Interviewer: The target is a phosphopantetheine-binding protein from Nocardia: MANETPTFHIVRQRLSEVLQIDETAIEPEAMLLALPGVDSLRLVEVVVRVENDLGVSLLNQEESLLKVRTVADLADLAELTERSR

The starting minibinder is: EEEEEEYLRLLSEIFSAFDNIMDARDDDDDDDDDDDDDEEFEILLSLAEDEIYSLLNGFGISRRELRRIARKAFLLYRWWKRWRRYRRRLRRRR

Designer: All structures and effects on binding here are computed, not measured in an experiment.

Interviewer: What does E4L do in the binder's first helix?

Designer: It is predicted to be harmless. Leucine still touches the target's N52 but gives up a hydrogen bond to it and a salt bridge to R49, so those polar links seem dispensable. The starting design remains the running best.

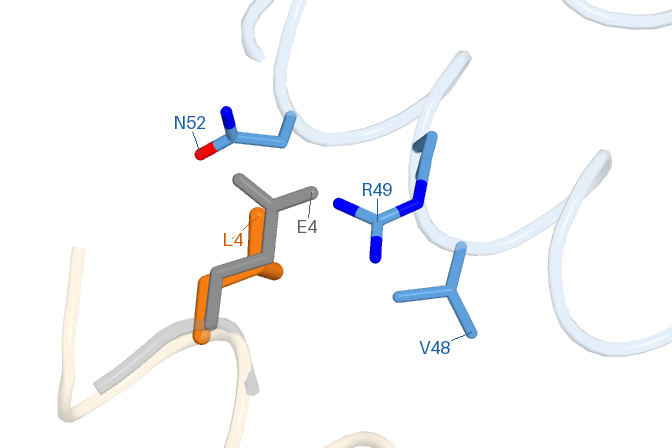
E4L beside target V48, R49 and N52, with the old side chain gray, the new one orange and target residues blue. The close-ups each come from a single predicted structure, whose polar contacts are dashed; the discussion ignores those that don't recur across predictions.

Interviewer: How about Y7L with L76W?

Designer: This mutant is predicted to bind far worse, with no reliable pose. Y7 normally rests against target V48, and L76, in the third helix, against target V44 and L59. Tryptophan may crowd that spot, but either substitution could be responsible.

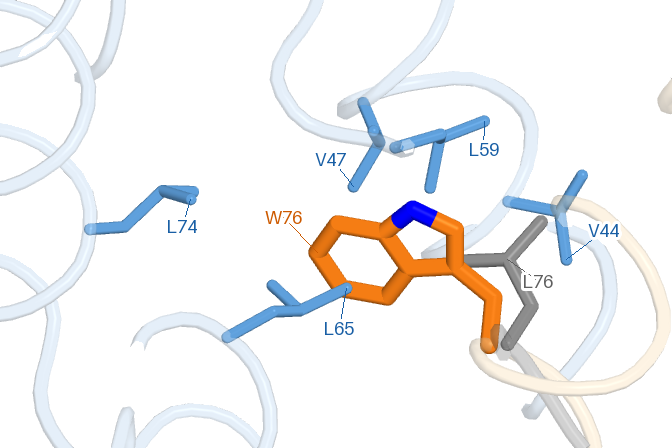
L76W laid onto the earlier design's pose, near target V44, V47, L59 and L65.

Interviewer: And L11F with R82A?

Designer: The pair is predicted to be very harmful, and its placement is uncertain. Phenylalanine adds bulk where first-helix L11 meets target V44, while alanine removes the third-helix side chain lying against target L66. Their effects cannot be separated.

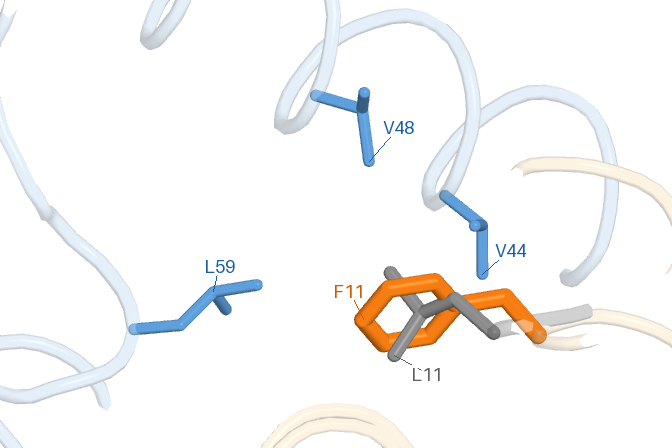
L11F near target V44, V48 and L59.

Interviewer: What about S16A, D37Q and R87F, one in each helix?

Designer: Predicted binding hardly moves. Alanine drops a faint contact with target L41, glutamine removes a negative charge near target E62, and phenylalanine extends arginine's contact with target L33 to A34. Binder W83 loses target M31, perhaps offsetting any gain.

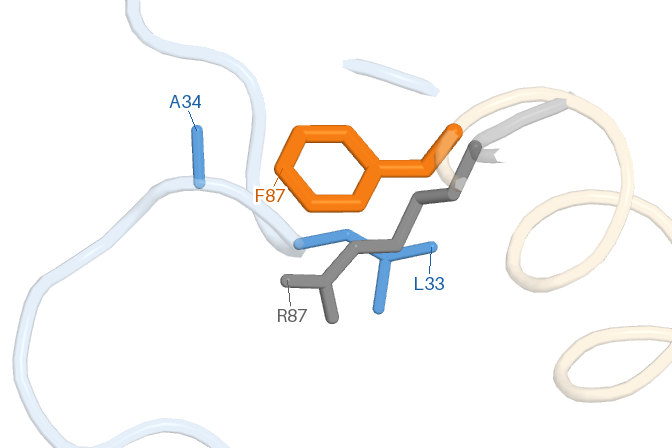
R87F beside target L33 and A34.

Interviewer: What comes of L8R, L75Y and W83Y?

Designer: A far poorer predicted binder, with no trustworthy pose. In the running best, L8 meets target V44, E45 and V48; L75 meets L59, E62, L65 and L66; and W83 meets M31 and L33. These surfaces are mostly nonpolar, so arginine's charge or a poorly fitting tyrosine could be costly.

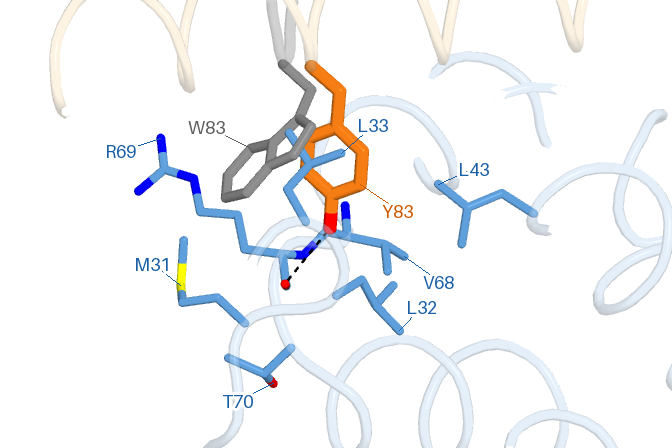
W83Y near target M31, L32, L33, V68 and R69.

Interviewer: How do Y7V, L76R and R87E fare?

Designer: They are predicted to be very harmful together, leaving the pose unresolved. Valine shrinks the side chain against target V48, and charges arrive or reverse beside the target's V44, L59 and L33. Burying arginine at binder position 76 is a plausible cost, though unproven.

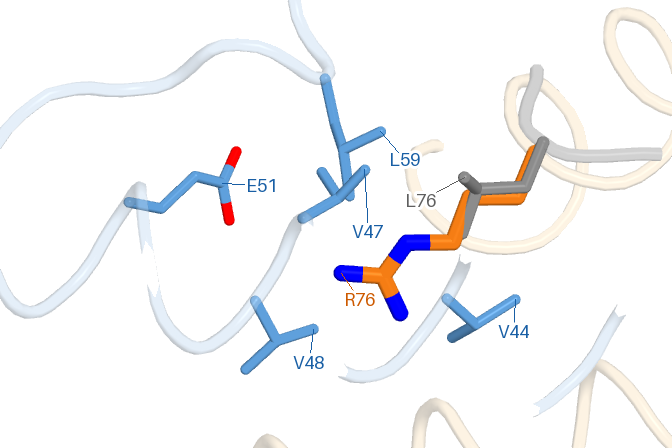
L76R laid onto the earlier design's pose, near target V44, V47, V48, E51 and L59.

Interviewer: And Y7F with L76F?

Designer: Predicted binding is again far worse, with no dependable pose. Y7 loses only its hydroxyl, so I suspect the ring replacing L76 is too bulky beside target V44 and L59. Still, these positions have only changed together.

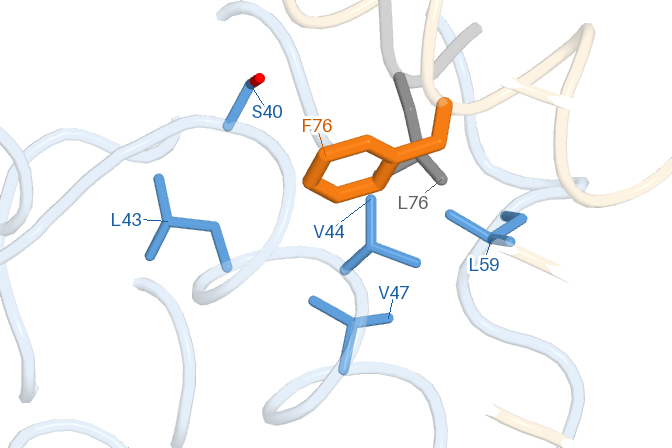
L76F near target S40, L43, V44, V47 and L59.

Interviewer: What happens with D37P, L75V and R87Y?

Designer: This is a better predicted binder and becomes the running best. Proline removes the like charge near target E62. Valine keeps only E62 among leucine's partners, and tyrosine makes no lasting contact. Meanwhile, binder L76 reaches target V47, and binder R78 forms salt bridges with E62 and E63. Less repulsion and a resettled helix may contribute, but no single substitution earns the credit.

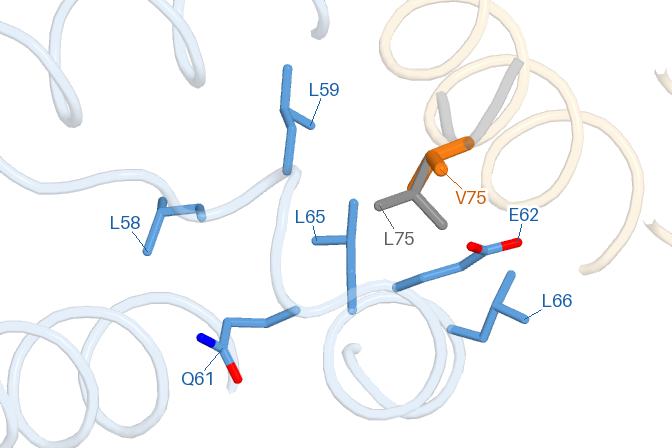
L75V near target L59, E62, L65 and L66.

Interviewer: On that background, what about E5I, F15A and Y86M?

Designer: The mutant is predicted to bind far worse and cannot be placed reliably. Isoleucine cannot keep E5's salt bridge to target R49, and methionine replaces a ring touching target M31. Alanine strips away the first-helix ring covering target S40, L41 and V44, which I suspect matters most.

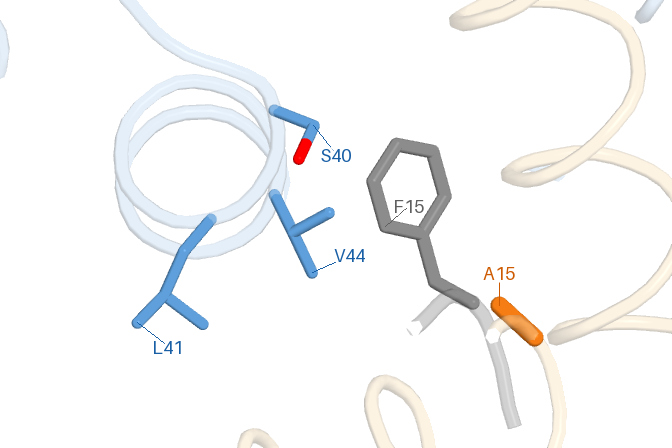
F15A near target S40, L41 and V44.

Interviewer: What does K72Q do alone?

Designer: It is predicted to be harmless, and the running best stands. Both side chains lie against target L59 from the third helix, suggesting that this contact needs no positive charge.

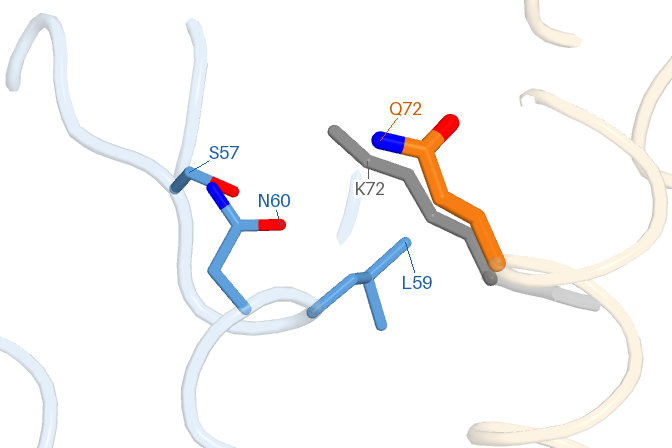
K72Q near target S57, L59 and N60.

Interviewer: And L11M with F15Y?

Designer: Predicted binding stays about level. Methionine only grazes target V44, V48 and L59, where leucine sits firmly against V44. Tyrosine keeps the ring's contacts and adds a hydrogen bond to target S40, without a net gain for the pair.

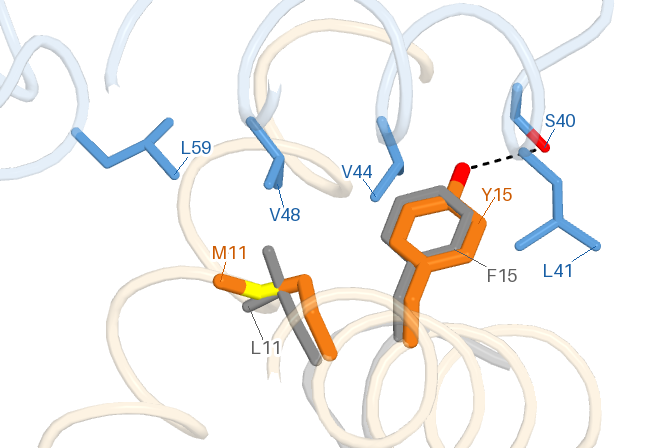
F15Y and L11M near target S40, L41, V44, V48 and L59.

Interviewer: How about E4W with Y86S?

Designer: The mutant is neither a better nor a poorer predicted binder. Tryptophan lies against target R49 and N52 in place of glutamate's polar bonds, and serine lets go of target M31. Binder E5 loses its salt bridge, while K72 gains a hydrogen bond to target N60. These peripheral contacts look exchangeable.

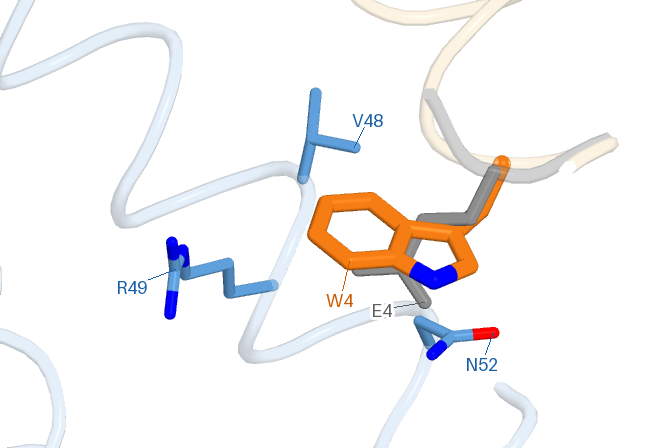
E4W beside target V48, R49 and N52.

Interviewer: What follows from L8Q and W83I?

Designer: Little change in predicted binding. Glutamine keeps target E45 but loses V44 and V48. In the running best, W83 touches target L33 and R69 and hydrogen-bonds to the backbone of L66 and V68; isoleucine trades those bonds for contact with L32. The salt bridges to target R49 also go, so gains and losses may cancel.

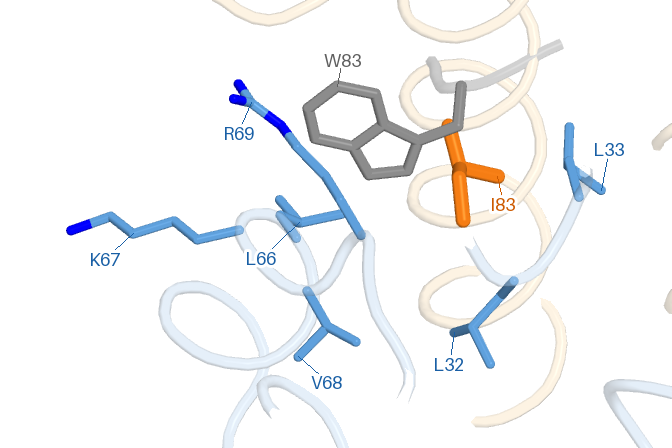
W83I near target L32, L33, L66, V68 and R69.

Interviewer: And L8F with K72H?

Designer: Together they are predicted to be harmful. Phenylalanine keeps leucine's partners, and histidine keeps target L59 while adding a hydrogen bond to E51. Binder E4 and E5 lose their polar links, but similar losses are tolerated in other mutants, so the contacts don't explain the decline.

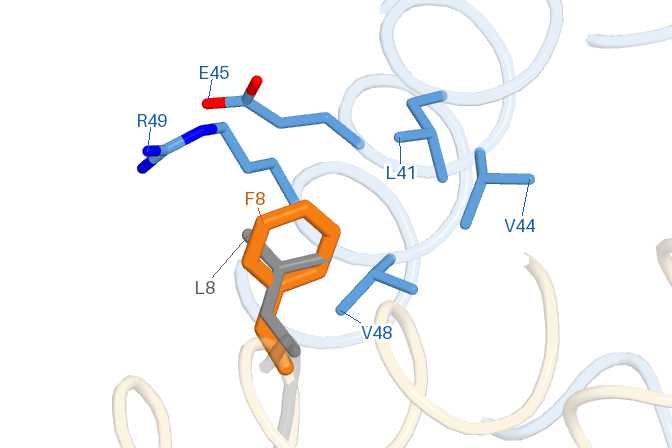
L8F near target L41, V44, E45, V48 and R49.

Interviewer: What does W83M do alone?

Designer: It is predicted to be helpful and joins the running best. Methionine gives up the backbone hydrogen bonds, keeps target L33 and R69, and adds L32. Binder R84 now reaches target L33 and Y86 reaches R69, although R78 loses E63. A slimmer, flexible side chain probably lets this end of the helix fit more closely.

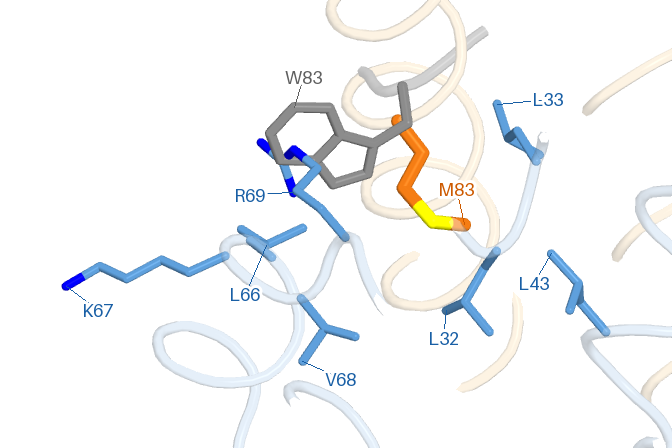
W83M near target L32, L33, L66, V68 and R69.

Interviewer: What about E1S with E4L?

Designer: The mutant is predicted to bind better, so both are carried forward. Position 1, at the binder's tip, makes no stable contact either way. Leucine again touches target N52 without glutamate's polar bonds, and binder L8 loses target V44. The contacts don't account for the gain, and E4L alone is neutral in the starting design.

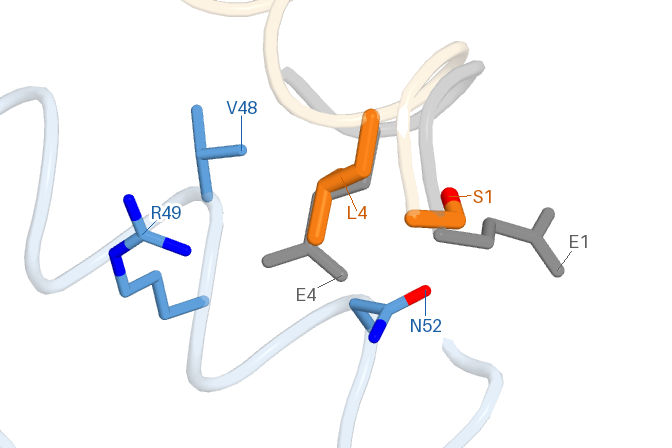
E4L and E1S, with target V48, R49 and N52.

Interviewer: And S16T, E40T and K72Q?

Designer: They are predicted to be harmless but bring no gain, so they are left out. Position 16 still brushes target L41, position 40 in the second helix has no steady partner, and glutamine preserves lysine's contact with target L59.

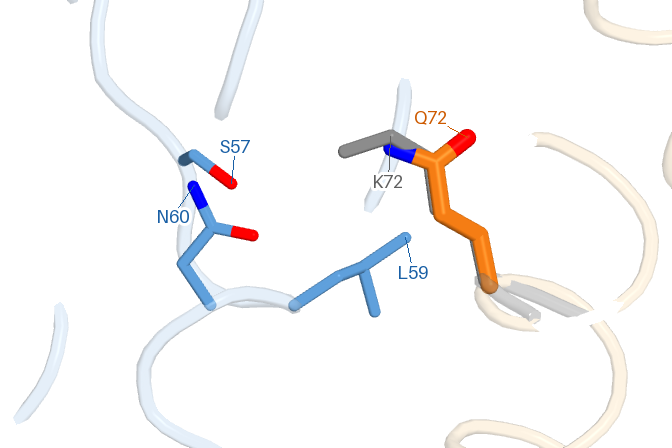
K72Q beside target S57, L59 and N60.

Interviewer: Which design is best overall?

Designer: It carries E1S, E4L, D37P, L75V, W83M and R87Y, and is a far better predicted binder than the start, with a confidently modelled interface. Its sequence is: SEELEEYLRLLSEIFSAFDNIMDARDDDDDDDDDDDPDEEFEILLSLAEDEIYSLLNGFGISRRELRRIARKAFVLYRWWKRMRRYYRRLRRRR

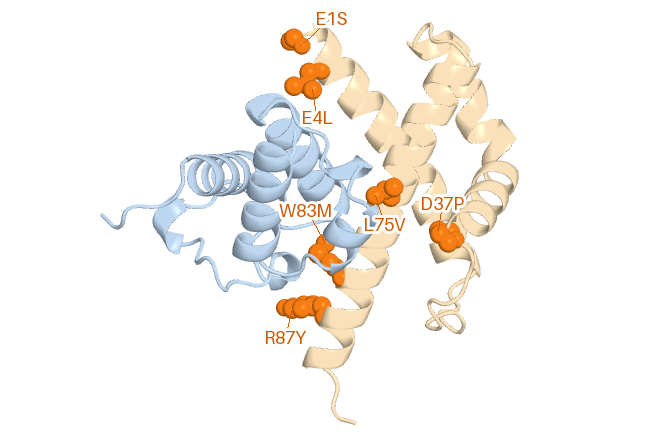
The final complex, with the target pale blue, the binder pale orange and side chains that differ from the start as orange spheres.

Interviewer: What does this target want from a binder?

Designer: The predictions favor nonpolar side chains from the binder's first and third helices against the target's hydrophobic surface. In the first, Y7, L8, L11 and a ring at 15 cover the target's stretch from S40 to V48. In the third, L76 meets target V44, V47 and L59, and flexible M83 suits L32 and L33. W79 and W80 make broad contacts, though neither is varied here.

Near target E62, the favored design has arginines at 71 and 78, valine at 75 and no acid at 37. Binder positions 4 and 72 appear more forgiving. Avoid bulky or charged replacements for L76, especially alongside changes to Y7, and be wary of arginine at 8, phenylalanine at 8 or 11, and losing the ring at 15. Each of those warnings rests on combined substitutions.